How do you hold on to a protein surface where greasy side chains alternate with exposed backbone and positive charge? The hydrocarbon is best covered, but any polar group buried along with it gives up water and needs a new partner. That was the problem posed by our site, a loop and its flanking helices on an IS3 family transposase from Bacilli.

The target sequence, possibly one domain of the protein: MAENLLNRDFVSEAPNQKWCTDITEMKDHVGNKLYLSAVIDLYDLFIVSYRYSNRNNNQLVEETIRAAFAANPQVKPLIHSDRGSQYTSYMYHGLMEEYGFVQSMSRAGYCLDNQPIERFFRLLKSEYYYRKKFDTAFHLEAGLNRFIDYYNKRRVTLKFNGLTPLMFRNQYEMAS

The starting binder, a nanobody: EVQLVESGGGLVQAGGSLRLSCVASGITIEESAIAWYRQPPGNERDWVATILDEQILYADSVKGRFTVSRDNAKNTLYLQMNSLEPEDTATYYCWDAFTLIWGQGTLVTVSS

The predicted pose of the binder on its target:
């Protein structure tokens, strides 16, 4: 079992030092399930990668992690998650060996240890998902793609003095 | 060439009002994230407000007293400053978050 290396230190001093990941469930208006797996960067709250499936399984997590490293080659972040079966699997440990990232996991019963990604899921649901009716899981997925693109690129936050996650990330990169 | 030109600063008594303008060229204000910052004498620049799309956010110190608006036809951003206090004395800058370009600033002095 991986240690809780994050230990509630959600502060990151640069992009791609600390990532959090989790899965959330949503449904279309007739009850078809859609699982969203996402990776959030703790520096800029940018959604690094995300994937969907009708099944909450290891493949969903594998695709999400591979997409994060495809978009950010050669980085070696700490990746924090809960203790879900996907993150304790042999598949996940294989990803750790392949990409060289460090695993961190929440302690059992400590909901605050995964708070940044859970805040993102609550925001996505309250600002978008609960306000709309989706005829199919495919329409829900398409809408979520547009929302996450908006979140990264166009949604301002007080945390960053009115910058978006992407702009805050770019400000660091331009200064470096 | 991207340029931001602030104007409208001046001397005002406490409790008074001023409206600052930021005229942009080389970018379209409607399509960008533009912020107001201020630099009090001898201090670092402090964030005041940001506008992007229909979203406007304010620093707590100015919320309720300052209002941002824009005129897309004139490619101009405004900062309406009401109920001014001596602590609002600063050089006010506009800043474009996409290009990282600053304006030259306009001085606001609030006398007691």
């Amino acid at each position: 079992m991986a240690e809780n290396l994050l230990n509630r230190d959600f502060v990151s001093e640069a992009p791609n030092q600390k990532w959090c990941t989790d899965i959330t469930e949503m449904k279309d208006h007739v009850g078809n399930k859609l699982y969203l797996s996402a990776v959030i960067d703790l520096y800029d709250l940018f959604i690094v990668s995300y994937r969907y499936s009708n099944r909450n399984n290891n493949q969903l997590v594998e695709e999400t992690i591979r997409a994060a490293f495809a978009a950010n080659p050669q980085v070696k972040p700490l990746i924090h998650s809960d203790r879900g079966s996907q993150y304790t699997s042999y598949m996940y440990h294989g990803l750790m060996e392949e990409y060289g990232f460090v695993q961190s996991m929440s302690r059992a019963g400590y909901c605050l240890d995964n708070q940044p990604i859970e805040r993102f899921f609550r925001l996505l649901k309250s600002e978008y998902y609960y306000r709309k009716k989706f005829d199919t899981a495919f329409h829900l997925e398409a809408g979520l793609n547009r929302f996450i693109d908006y979140y990264n690129k166009r949604r301002v936050t007080l945390k960053f003095n009115g910058l978006t996650p992407l702009m805050f990330r770019n400000q660091y990169e331009m200064a470096s | 060439e991207v340029q931001l030109v602030e104007s409208g600063g001046g001397l005002v008594q406490a409790g008074g009002s001023l409206r600052l303008s930021c005229v942009a060229s080389g970018i379209t204000i409607e399509e960008s994230a533009i912020a107001w910052y201020r630099q009090p004498p001898g201090n670092e620049r402090d964030w005041v407000a940001t506008i992007l799309d229909e979203q406007i956010l304010y620093a707590d110190s100015v919320k309720g007293r300052f209002t941002v608006s824009r005129d897309n036809a004139k490619n101009t951003l405004y900062l309406q400053m009401n109920s001014l206090e001596p602590e609002d004395t600063a050089t006010y800058y506009c800043w474009d978050a996409f290009t990282l370009i600053w304006g030259q600033g306009t001085l606001v002095t609030v006398s007691s």

Residues are numbered sequentially along each chain, without an antibody numbering scheme. Every gain, loss and tie here was a computed estimate, as was every structure; nothing was measured.

In the starting model, the binder's CDR2 lay along the target loop. Its T50 hydrogen-bonded to the backbone of target N161, and its Q55 to the backbone of R154 and V156. Binder D53 formed a salt bridge with R154, while L52, L57 and the framework residue W47 covered the same stretch. Binder A33 in CDR1, with W95, F98 and L100 in CDR3, met the target's L163, M167, Q171 and M174.

A script made each candidate from the best design so far, which I'll call the reference.

## Candidate 1: Y58L

With Y58L in CDR2, the nanobody was expected to be a weaker binder than the start. The tyrosine had only grazed target L158, and leucine did the same. Elsewhere, binder L57 picked up target G162 and binder A97 settled against M167, so the contacts did not explain the decline.

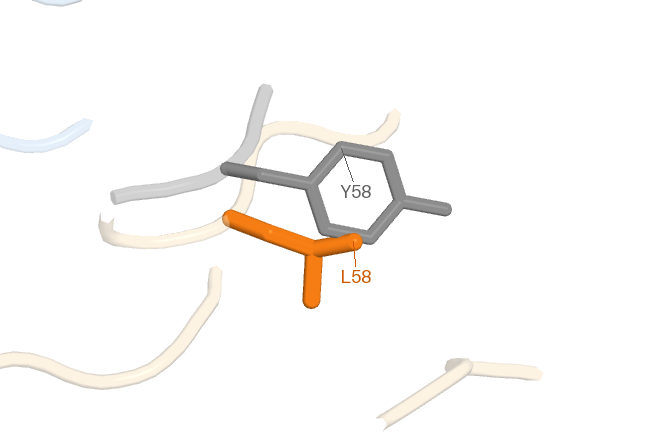
Y58L, with the old side chain gray and the new one orange; target residues, blue in close-ups, are too distant to appear here. In every panel, a dashed line is a polar contact in that particular model; only those that persist from model to model count as bonds in the text.

## Candidate 2: Y58P

Y58P, at the same position, scored below the reference. Proline kept the glancing touch on target L158. Since both replacements removed an aromatic ring, one inference is that tyrosine helped support the nanobody's own structure beside the interface. Y58 stayed.

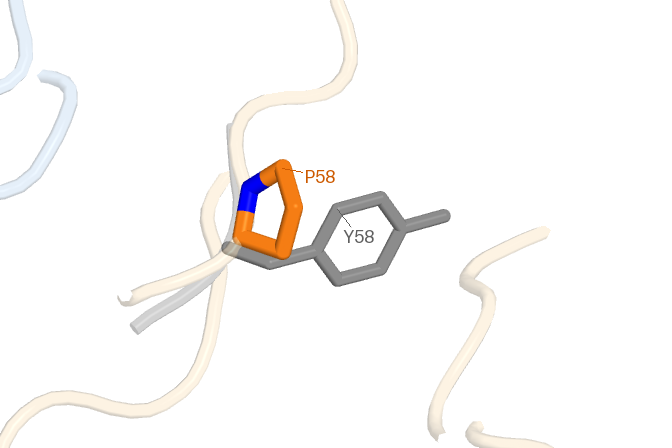
Y58P, with no target residue near enough to be drawn.

## Candidate 3: L57R

One residue earlier, L57R made the modelled interaction much weaker. Leucine had rested on V156, T157 and L158 of the target loop, whereas with arginine the binder could not be placed reliably. A long, charged side chain was probably a poor match for that largely nonpolar patch.

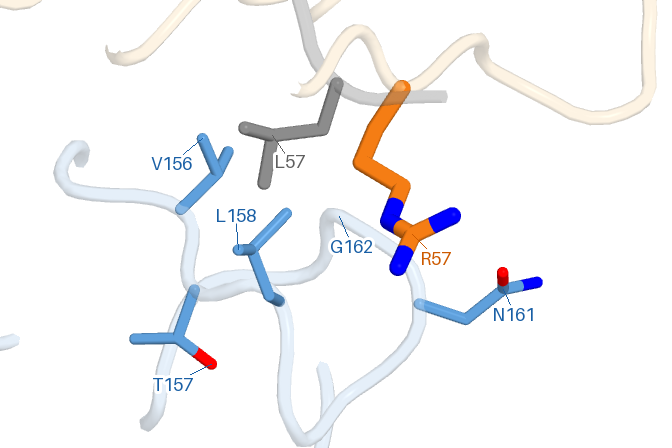
L57R beside target V156, T157, L158, N161 and G162.

## Candidate 4: A33M

A33M, in CDR1, was expected to reduce affinity sharply. Alanine's methyl group had sat against target M167, and the methionine version yielded no trustworthy arrangement of the complex. Where so short a side chain already reaches the target, there may be no room for a longer one.

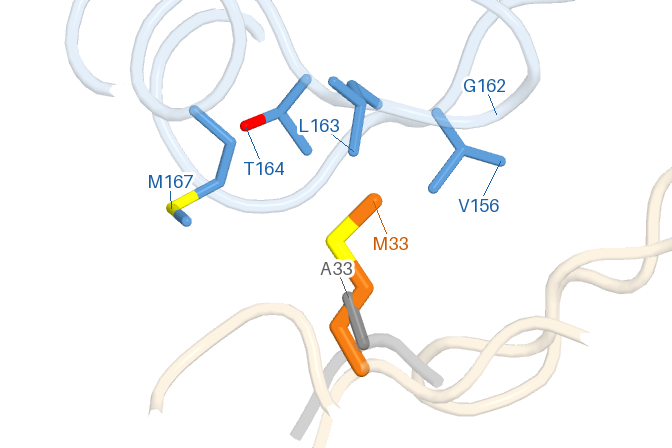
A33M among target V156, G162, L163, T164 and M167.

## Candidate 5: S32H

Next door, S32H was expected to enhance affinity. Neither serine nor histidine made a lasting contact with the target, so the interface offered no direct explanation. Histidine may have influenced the shape of CDR1, though that is conjecture. The change was carried forward in the new reference.

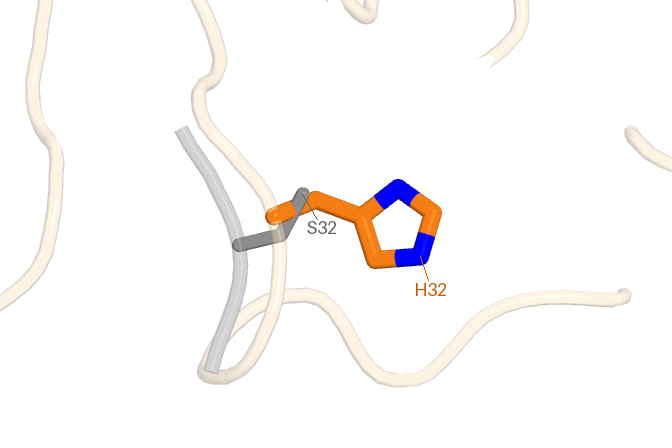
S32H, with no target residue within drawing range.

## Candidate 6: F98Y

In CDR3, F98Y scored about level with the reference. Either aromatic ring lay against target M167, and the added hydroxyl apparently brought neither a useful partner nor a clash. The reference kept its phenylalanine.

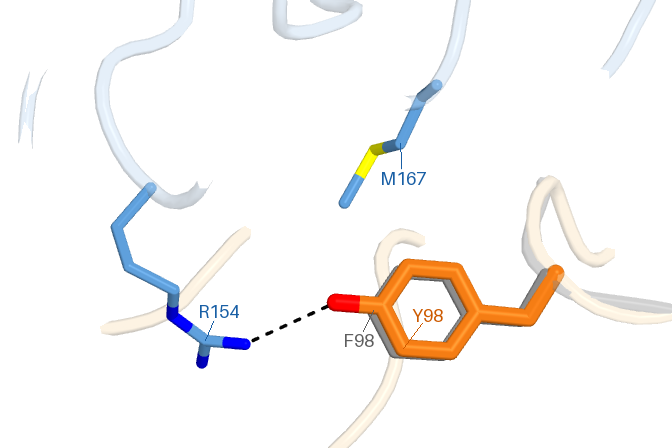
F98Y with target R154 and M167.

## Candidate 7: Q55L

Back in CDR2, Q55L left the nanobody far less likely to bind, by the model. Glutamine had leaned on target V156 while hydrogen-bonding to the backbone of R154 and V156. With leucine, no dependable binding geometry emerged. Leucine has similar bulk but no amide, which suggests that the hydrogen bonds were what mattered.

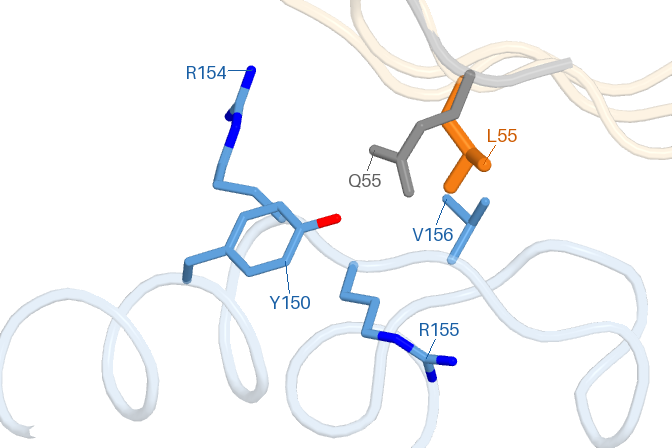
Q55L, laid onto the earlier design's pose, with target Y150, R154, R155 and V156.

## Candidate 8: A97P

The CDR3 change A97P made the modelled interaction stronger. Alanine had hardly reached target L163 and M167, but proline nestled against both. Its ring adds a compact piece of hydrocarbon and restricts the backbone, so it plausibly filled a gap while steadying the loop. P97 joined H32 in the reference.

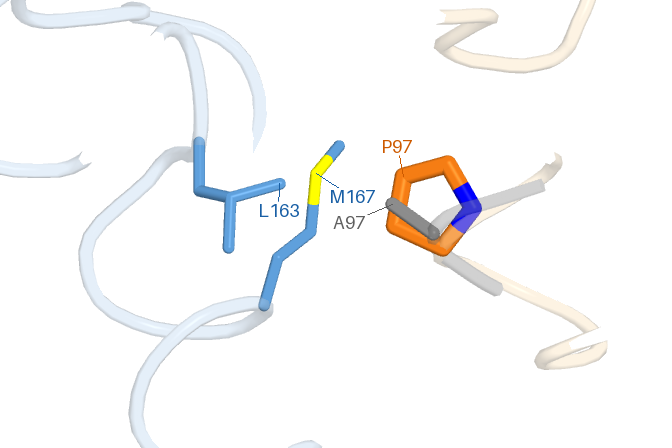
A97P next to target L163 and M167.

## Candidate 9: P97L

P97L scored far below this new reference. Leucine still touched target L163 and M167, and binder W47 gained contact with G162. However, binder A33 came away from M167, and T50 lost its hydrogen bond to the backbone of target N161. A larger side chain on a freer backbone may have shifted how the nanobody sat.

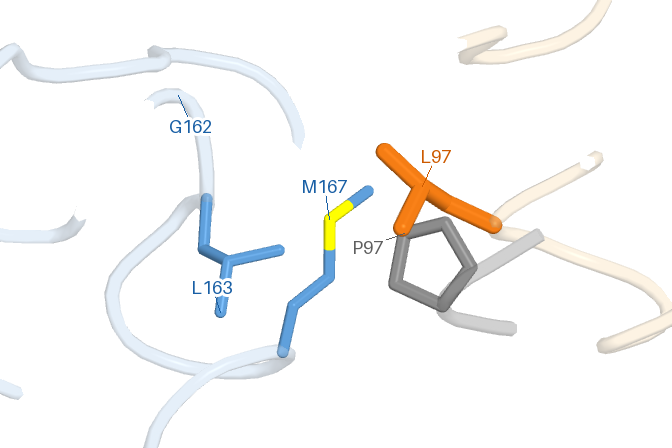
P97L with target G162, L163 and M167.

## Candidate 10: P97N

With P97N, the design was expected to be a much weaker binder. Asparagine also met target L163 and M167, but binder F98 lost its hold on M167. Binder W95 recovered a contact with target Q171 that had lapsed since the start. An amide is an awkward neighbor for these greasy residues, yet leucine had also fared badly, so losing proline's shape seemed the more general explanation.

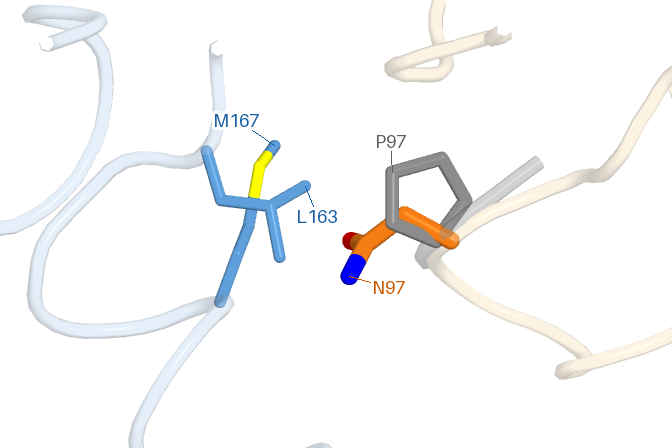
P97N facing target L163 and M167.

## Candidate 11: Q55W

Q55W was expected to reduce affinity greatly. Where glutamine had bonded to the backbone of target R154 and V156, tryptophan left the binder's placement uncertain. Its ring can donate a hydrogen bond, but it cannot mimic a slim amide that both donates and accepts. Together with Q55L, this pointed to a need for glutamine's particular reach and polarity.

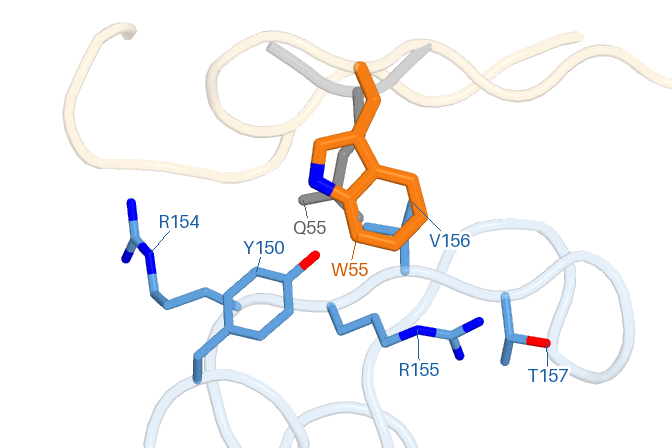
Q55W, superimposed on the earlier design's pose, with target Y150, R154, R155, V156 and T157.

## Candidate 12: T50I+L52M

The CDR2 pair T50I+L52M made the modelled interaction weaker. Isoleucine stayed against target G162 but, lacking a hydroxyl, gave up threonine's bond to the N161 backbone. Methionine kept leucine's contacts with target R154 and V156 and also reached M167, while binder Q55 gained a hydrogen bond to target Y150. The lost backbone bond may have outweighed those additions, but neither change was tested alone. Both were dropped.

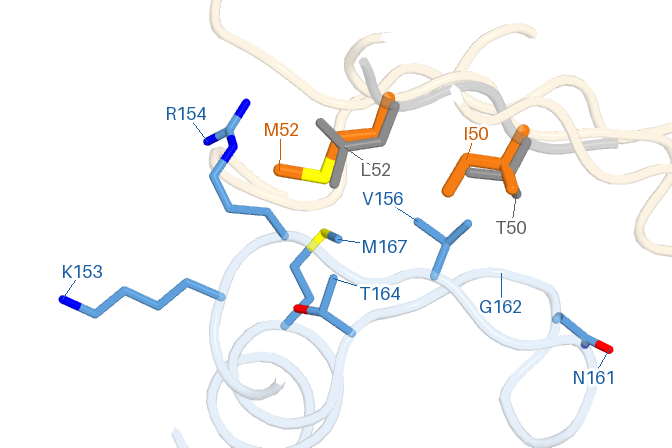
T50I+L52M amid target K153, R154, V156, N161, G162, T164 and M167.

## Candidate 13: P97I

By the model, P97I made the nanobody much less likely to bind. Isoleucine retained the contacts with target L163 and M167, and binder W47 added G162, so the contacts alone did not account for the drop. Proline had now outdone alanine, leucine, asparagine and isoleucine. I would infer that its compact, constrained ring mattered more than hydrophobic bulk.

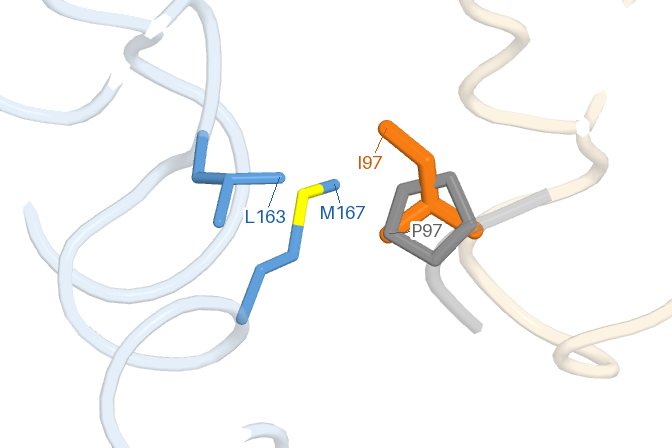
P97I alongside target L163 and M167.

## Candidate 14: L57P+F98Y

The combination L57P+F98Y scored below the reference. Proline at 57 held target V156 and L158 but no longer touched T157. Tyrosine at 98 remained on target M167, although binder P97 slipped off it. F98Y alone had been neutral, which makes L57P the likelier cause, with the caution that the earlier comparison predated P97. The reference stood.

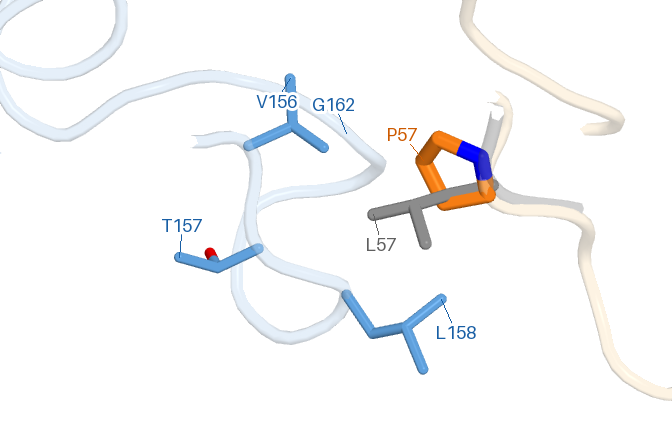
The L57P change with target V156, T157, L158 and G162.

## Candidate 15: A33T+Q55L

Carrying A33T+Q55L, the nanobody was expected to be a far weaker binder. Alanine had touched target M167 and glutamine had bonded to the loop backbone, but the altered binder found no convincing position. Q55L had already caused a large loss on its own, so this result said little about threonine at 33.

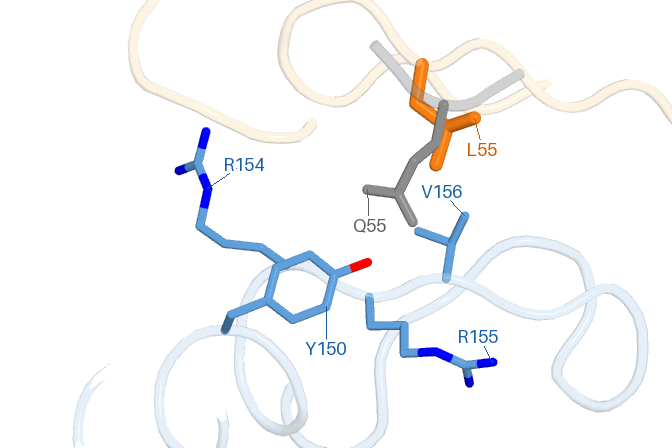
The Q55L change with target Y150, R154, R155 and V156.

## Candidate 16: F98Q+L100N

F98Q+L100N, in CDR3, was expected to enhance affinity. Glutamine took over phenylalanine's contact with target M167, and asparagine took over leucine's with M174. Binder P97 lost M167, but its backbone gained a hydrogen bond to target Q171, and binder W95 again rested against Q171.

Why would amides do well beside methionines? Perhaps these positions were partly exposed to water, and the smaller, polar side chains let CDR3 settle toward Q171. The changes came together, so neither could be credited alone, and both were kept.

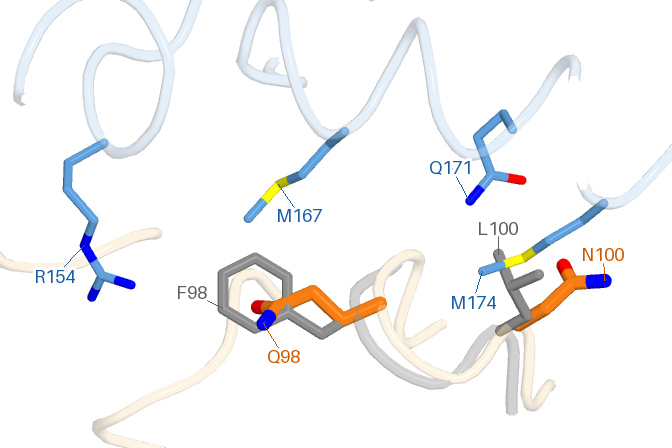
F98Q+L100N with target R154, M167, Q171 and M174.

## The resulting design

The best design overall was S32H+A97P+F98Q+L100N. It scored far above the start, and its interface was predicted with confidence.

Its sequence: EVQLVESGGGLVQAGGSLRLSCVASGITIEEHAIAWYRQPPGNERDWVATILDEQILYADSVKGRFTVSRDNAKNTLYLQMNSLEPEDTATYYCWDPQTNIWGQGTLVTVSS

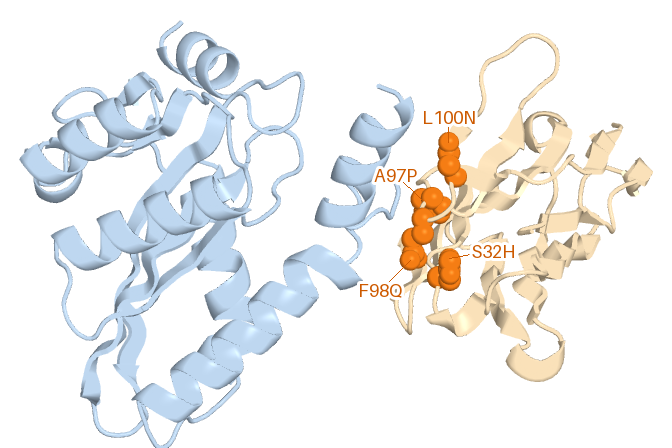
The whole final complex, with the target pale blue, the binder pale orange and the side chains changed by S32H+A97P+F98Q+L100N as orange spheres.

So what did this target want from a binder? Along its loop, the predictions favored hydrogen bonds to backbone, surrounded by nonpolar packing. Binder Q55 bonded to target R154 and V156, and binder T50 and W47 to N161. The binder's leucines at 52 and 57 covered the neighboring surface, and its D53 paired with target R154, although W47 and D53 were never varied.

Toward the helix bearing target M167, the predictions favored a small alanine at binder position 33 and a rigid proline at 97, near the untested W95. The polar pair Q98 and N100 was preferred to the original hydrophobic pair. Histidine at 32 and tyrosine at 58 were also favored, for reasons the contacts did not reveal.

The predictions argued against hydrophobic replacements for Q55, arginine and probably proline at 57, a long side chain at 33, the pair T50I+L52M, and every tested substitute for P97. At this site, they favored a close fit that preserved the backbone hydrogen bonds over simply adding hydrophobic bulk.